Designing a minibinder against a Microgenomates peptidase domain protein

The target is the peptidase S24/S26A/S26B/S26C domain-containing protein from the Microgenomates group.

Target sequence: MVSFNIFNFFPLQKFRIEENSMSPFLKPGDTVLISRFGKIKIGDVVVFEVNDKHYVKRIEKIKGDKYFLTGDNKKESIDSRRFGWIEKKDIIGKVIANF

Starting binder: MTPEERDYRRKMQRLTDMQLLLVAVVVVLAPEQGFSRSERRITLEAVRERGLERRFGRLAAEYAAMQ

Computed backbone of the complex, before any changes:
């Protein structure tokens, strides 16, 4: 028995957005709820960790286990255009709700 | 109600039913995620206002049974 429920989104985590790189989609002070389950595809917004800091960006390109991430606010975003591709192991999860 | 509480309520009202139910599960079953007492109350009020109590109860029970 598998129904559409929290099982498909487990585990769930909450993050507070502190940067404006995903504006207007995500603004400082917004909350996101992320899931570690499900396939990550182009267009998804993900939280990832580098040097013990969390970042939120959109998946622009995928090649194998590597991801090219950009902020929706292109001018204000420091992302894969500067630091290159991110490995799957560094992705915490994908955004399933924002508010 | 404070301006912050009123703003949070508006955010809950904009969620889909499934998104609201997922937030409600976190608020009740994952307190370490740090939602405030007022956020918890307002989230559950939104669930009730939409008549989602039975769906919430089933989802919460399924989550609890899996731990």
């Amino acid at each position: 028995m598998v129904s559409f429920n929290i099982f498909n989104f487990f585990p769930l985590q909450k993050f507070r957005i502190e940067e404006n790189s995903m504006s207007p989609f995500l603004k400082p002070g917004d909350t996101v709820l992320i899931s570690r389950f499900g396939k990550i595809k182009i267009g998804d917004v993900v939280v990832f960790e580098v040097n013990d800091k969390h970042y939120v960006k959109r998946i622009e390109k995928i090649k194998g286990d590597k991801y090219f991430l950009t902020g929706d606010n292109k001018k204000e975003s420091i992302d894969s255009r500067r630091f290159g591709w991110i490995e799957k192991k560094d992705i915490i999860g994908k955004v399933i709700a924002n508010f | 109600m404070t301006p912050e509480e009123r703003d949070y309520r508006r955010k809950m009202q904009r969620l889909t039913d499934m998104q609201l139910l997922l937030v409600a599960v976190v608020v009740v079953l994952a307190p370490e995620q740090g939602f405030s007492r007022s956020e918890r109350r307002i989230t559950l009020e939104a669930v009730r206002e939409r008549g989602l109590e039975r769906r919430f109860g089933r989802l919460a029970a399924e989550y609890a049974a899996m731990q």

All structures and binding effects here are predicted by computer, not measured in a laboratory.

What does T2S/G34D/Y63F do to the starting binder? It is predicted to diminish binding, so the start remains the working design. Originally, the backbone of binder loop residue G34 hydrogen-bonds to target K14, binder Y63 lies against target I6 and F10, and binder T2 has no lasting contact. Aspartate may strain a loop shaped around glycine, but the variant cannot be placed reliably, and no single swap can be blamed.

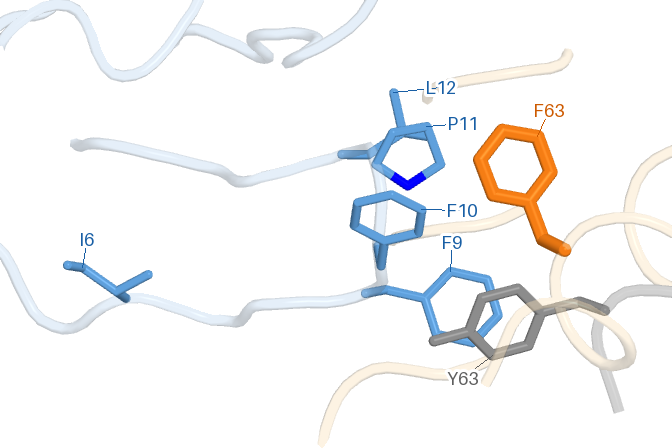
Y63F near target I6, F10 and L12, with the old side chain gray, the new one orange and target residues blue. Here and below, any dashes link polar atoms that lie close in one sampled model; the discussion ignores those that don't recur across predictions.

How does M66F, in the fourth helix, fare? Predicted affinity is about the same, and the swap is not kept. Methionine only grazes target F7, whereas phenylalanine rests on target P11 and F37, so extra hydrophobic contact need not bring a gain.

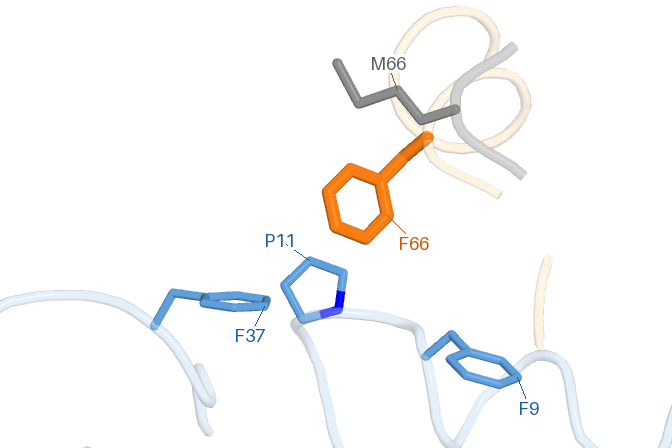
M66F beside target P11 and F37, with the old binder laid onto the new pose.

What follows from M1D/Q33E/F35Y, all in loops? The variant ranks far lower, and its placement is uncertain. In the working design, Q33 hydrogen-bonds to target K14, F35 leans on target K14 and F99, and M1 has no steady partner. A new charge at 33 or a hydroxyl at 35 could disturb that arrangement.

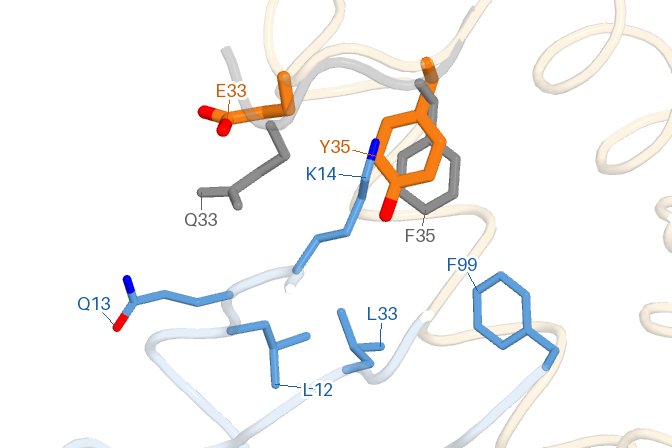
Q33E and F35Y near target K14 and F99, with the variant laid onto the earlier pose.

What about V26L, in the second helix? It is predicted to boost binding and gives the new working design. Valine touches target L12 and L33, while the longer leucine also reaches target F10, Q13 and K14. The binder shifts: its L29, Q33 and Y63 gain contact with target F10, Q13 and P11 respectively, and its Y8 leaves target F99. The wider coverage probably outweighs that loss.

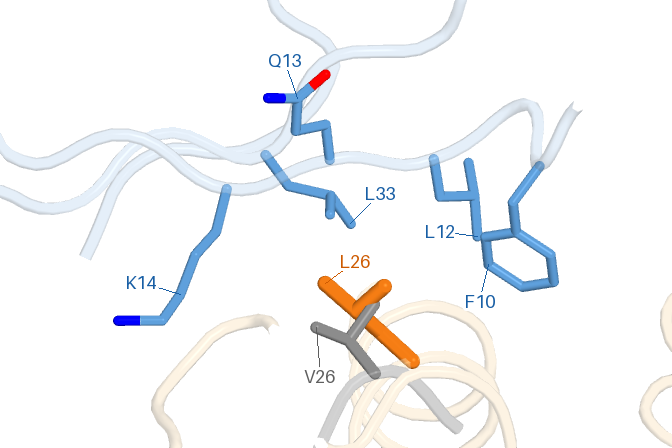
V26L among target F10, L12, Q13, K14 and L33.

Does L22H, one turn earlier, make a difference? It comes out about level in the prediction and is set aside. Histidine keeps leucine's contact with target L12 and adds target I96, while binder M66 loses target P11. The site appears to tolerate a partly polar ring.

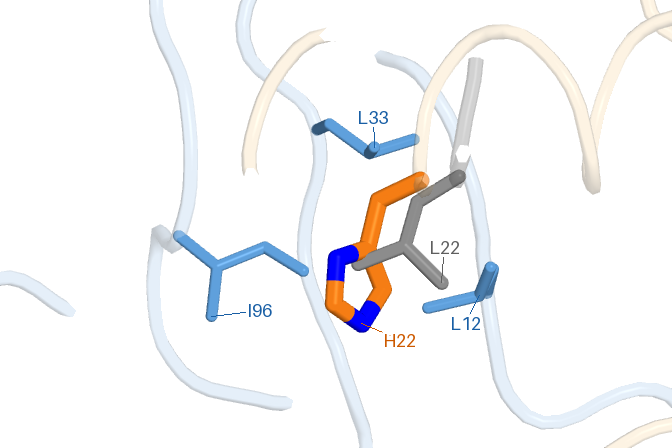
L22H beside target L12, L33 and I96.

How does Q33E behave alone? Predicted affinity is lower. Like glutamine, glutamate hydrogen-bonds to the backbone of target K14, but it lies along that residue instead of target Q13. Binder L26 and L29 also lose target F10, and binder M66 loses target F37. An added backbone bond to target K14 apparently cannot compensate.

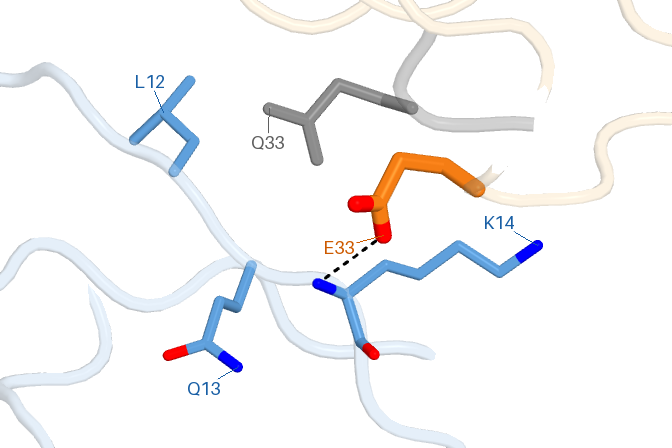
Q33E alongside target L12, Q13 and K14.

What happens with L22H/L26V/E62R? This variant comes out far ahead in the prediction and becomes the working design. Binder H22 again touches target L12 and I96, the restored V26 retreats to target L12 and L33, and binder M66 loses target P11. Position 62, in the fourth helix, has no steady contact before or after. The contacts do not explain the gain: histidine alone was neutral and valine earlier trailed leucine, so the charge reversal or the combination may matter.

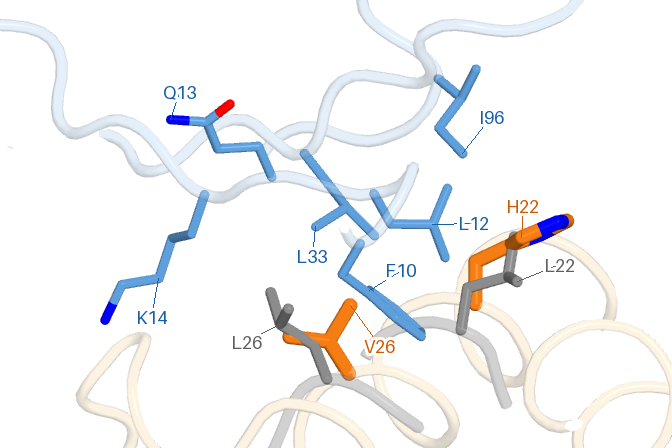
L26V and L22H near target F10, L12, L33 and I96.

Where does M12L/Q19L/F35L land? It ranks far lower, with no trustworthy model of the complex. Beforehand, binder M12 and F35 both press on target F99, and binder Q19, in the second helix, hydrogen-bonds to the backbone of target I96. A leucine side chain cannot form that bond and is shaped differently from methionine and phenylalanine, so any of the three could contribute.

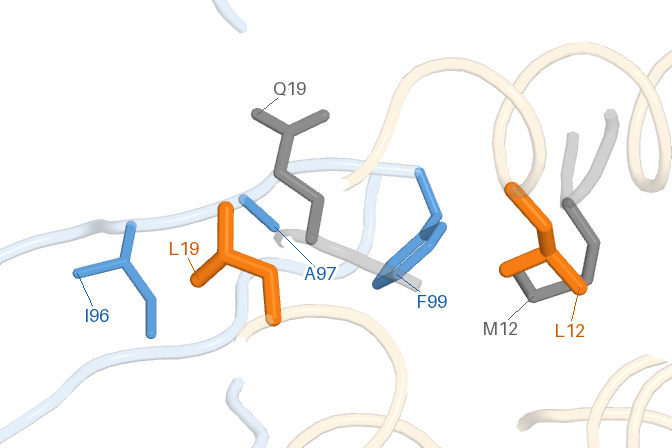
Q19L and M12L near target I96, A97 and F99.

What is the effect of V23A, in the second helix? It is expected to reduce affinity. Valine sits against target F99, but alanine merely brushes target L33, and binder Q19 loses its bond to target I96. Valine's bulk probably helps seat the helix.

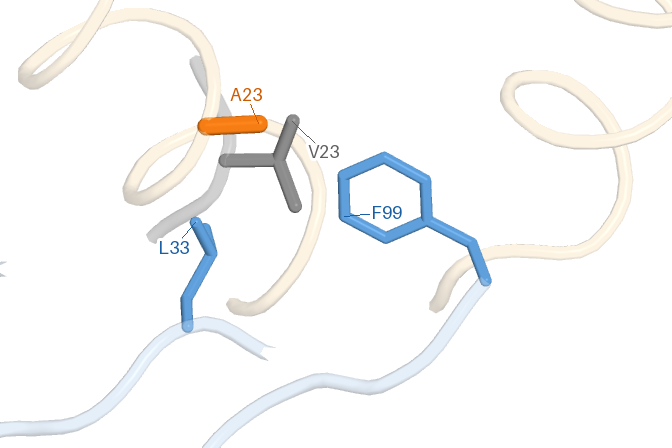
V23A near target L33 and F99.

And A30D, in the loop after that helix? It comes out behind in the prediction. Both side chains touch target F10, but binder G34 loses its backbone bond to target K14. A carboxylate is likely an awkward neighbor for a nonpolar ring.

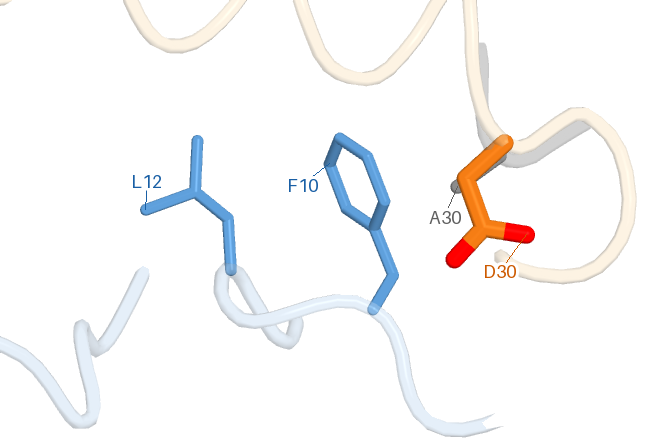
A30D beside target F10 and L12.

How does M66I compare? It ranks about the same, and methionine stays. Both residues rest on target F37, which, together with the phenylalanine result, suggests that several hydrophobic shapes fit here.

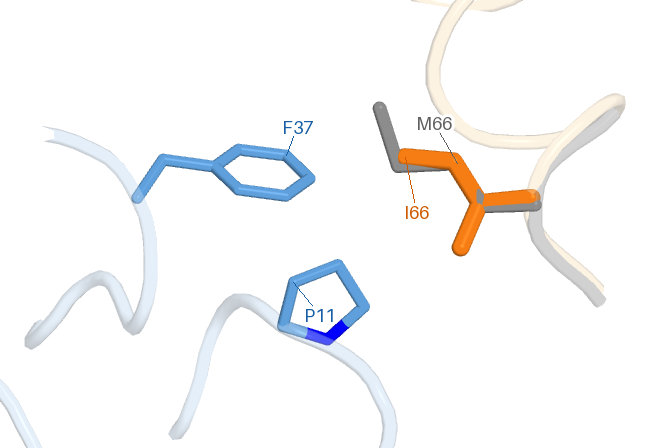
M66I near target P11 and F37.

What comes of T2S/M12V/H22L? Predicted affinity is far lower. Leucine at 22 preserves the contacts with target L12 and I96, and position 2 remains unengaged. In the first helix, valine at 12 no longer reaches target F99 as methionine does. That lost reach is a plausible cause, though the variant does not isolate it.

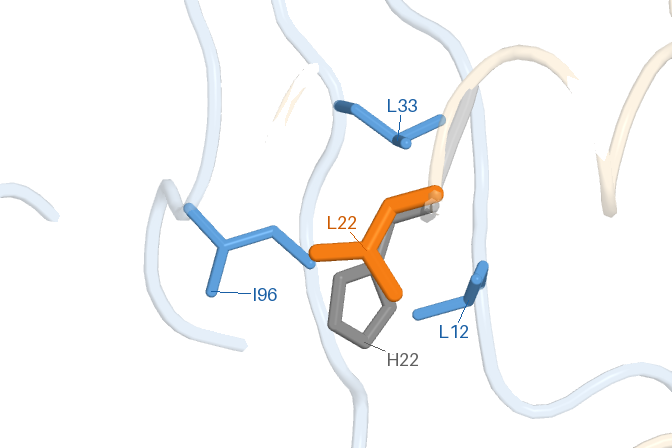
H22L beside target L12, L33 and I96.

What if the first helix takes K11L? The swap is predicted to diminish binding sharply, leaving the binder without a dependable position. Lysine lies against target F99, perhaps covering the ring with its flexible carbon chain while its charge stays in water. A shorter, branched, uncharged leucine cannot play both roles.

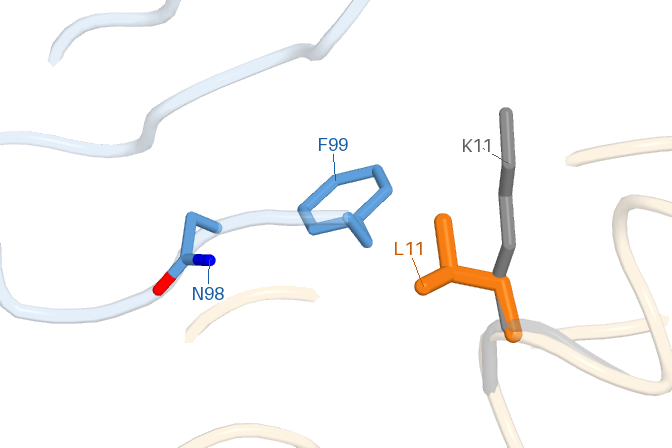
K11L near target N98 and F99, with the variant laid onto the earlier pose.

Does the loop swap E32Y matter? Predicted affinity hardly moves, and the swap is dropped. Glutamate has no stable contact, and tyrosine only skims target N8 and F10, probably burying too little surface to count.

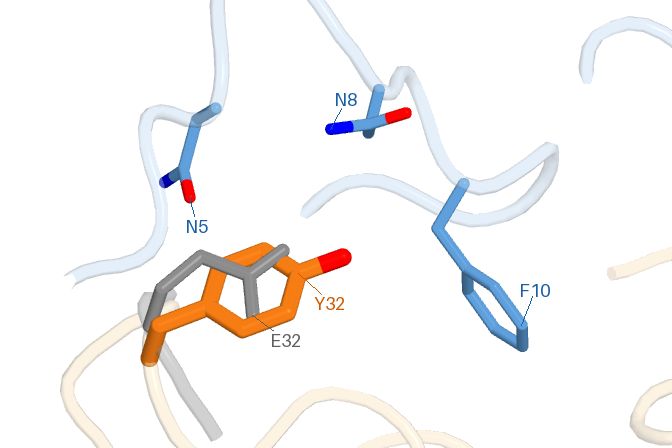
E32Y near target N5, N8 and F10.

How does T43I/E45D/R48A, in the third helix, turn out? It is expected to enhance affinity, and all three swaps join the working design. None of these positions steadily touches the target before or after, so contacts offer no explanation. An effect on the binder's own fold or charge is possible.

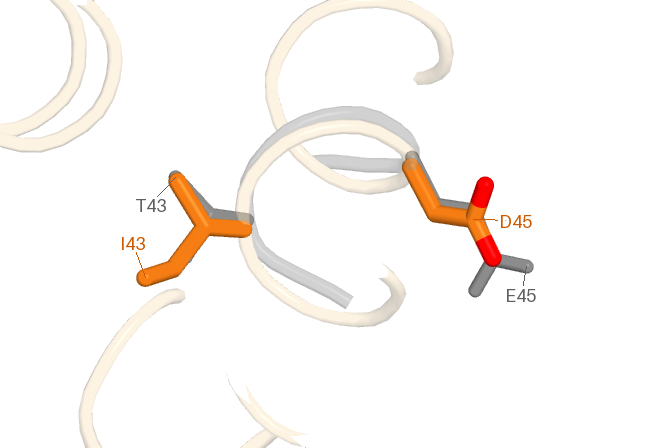
T43I and E45D, with no target residue close enough to draw.

What does A30I bring? It ranks lower. Isoleucine keeps alanine's contact with target F10 and adds target F7, but binder Q33 loses its bond to the backbone of target L12 and slides from target Q13 onto K14. Since aspartate also fell behind here, size may matter more than charge: both larger residues cost the loop a hydrogen bond.

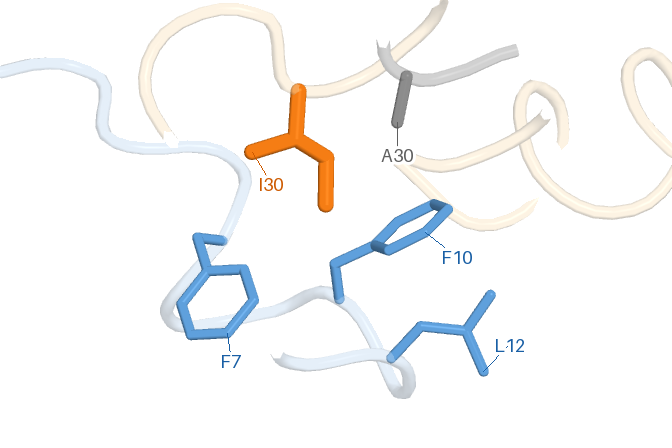
A30I among target F7, F10 and L12.

What about reversing a third-helix charge with R37E? The prediction is essentially unchanged, so arginine remains. Neither side chain has a lasting contact with the target, which fits the result.

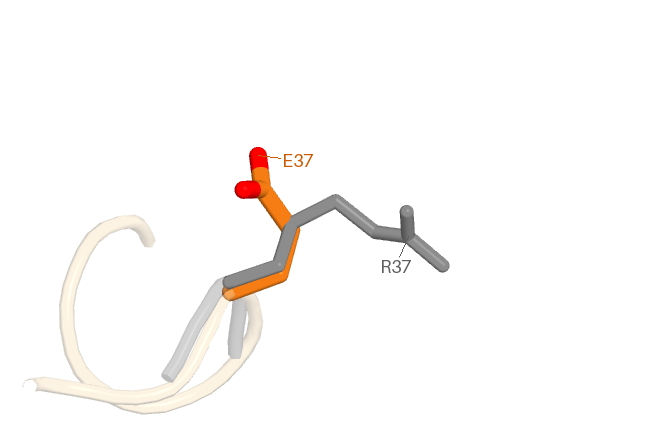
R37E, with no target residue near enough to show.

How does Q33E fare in the present working design? It comes out behind in the prediction. Glutamine hydrogen-bonds to the backbones of target L12 and K14 and lies on target Q13, while glutamate engages only target K14. Glutamine's amide can both donate and accept hydrogen bonds, whereas a carboxylate only accepts and is costly to pull from water. These differences may explain why the swap trails in both backgrounds.

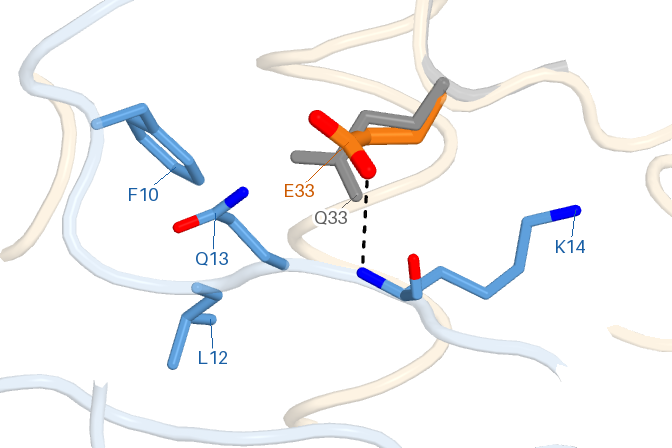
Q33E alongside target F10, L12, Q13 and K14.

The best design overall carries L22H/T43I/E45D/R48A/E62R, with valine back at 26. It ranks far higher than the start, and its interface is predicted with confidence.

Final binder: MTPEERDYRRKMQRLTDMQLLHVAVVVVLAPEQGFSRSERRIILDAVAERGLERRFGRLAARYAAMQ

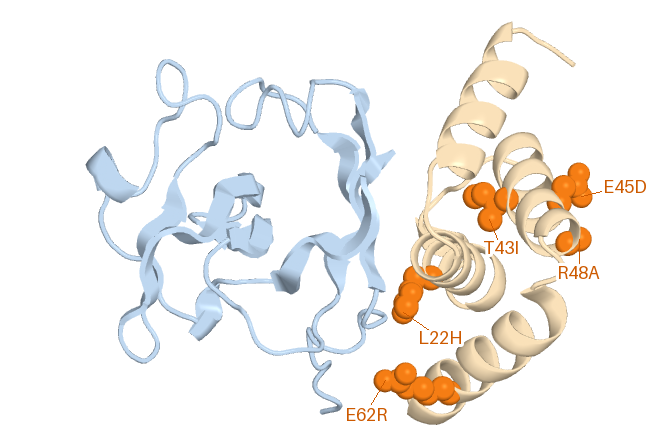
The final complex, with the target pale blue, the binder pale orange and side chains that differ from the start as orange spheres.

For this target, the predictions favor a largely hydrophobic interface secured by hydrogen bonds to the target's backbone. Binder Y8, K11, M12, L15, V23 and F35 surround target F99. Single swaps support lysine at 11 and valine at 23, while the case for a long side chain at 12 is less direct. Binder Q19 bonds to the backbone of target I96, and position 33 prefers a neutral amide for the backbones of target L12 and K14.

Target L12 is covered by histidine or leucine at binder position 22 and a branched hydrophobic residue at 26, whose best size may depend on its neighbors. Binder V25, L29, A30, Y63 and Q67 gather around target F10, and target F37 accepts several hydrophobic partners at 66. The predictions argue against leucine at 11, a smaller residue at 23, a larger one at 30 and a negative charge at 33, and they give no reason to trade a loop hydrogen bond for extra hydrophobic contact.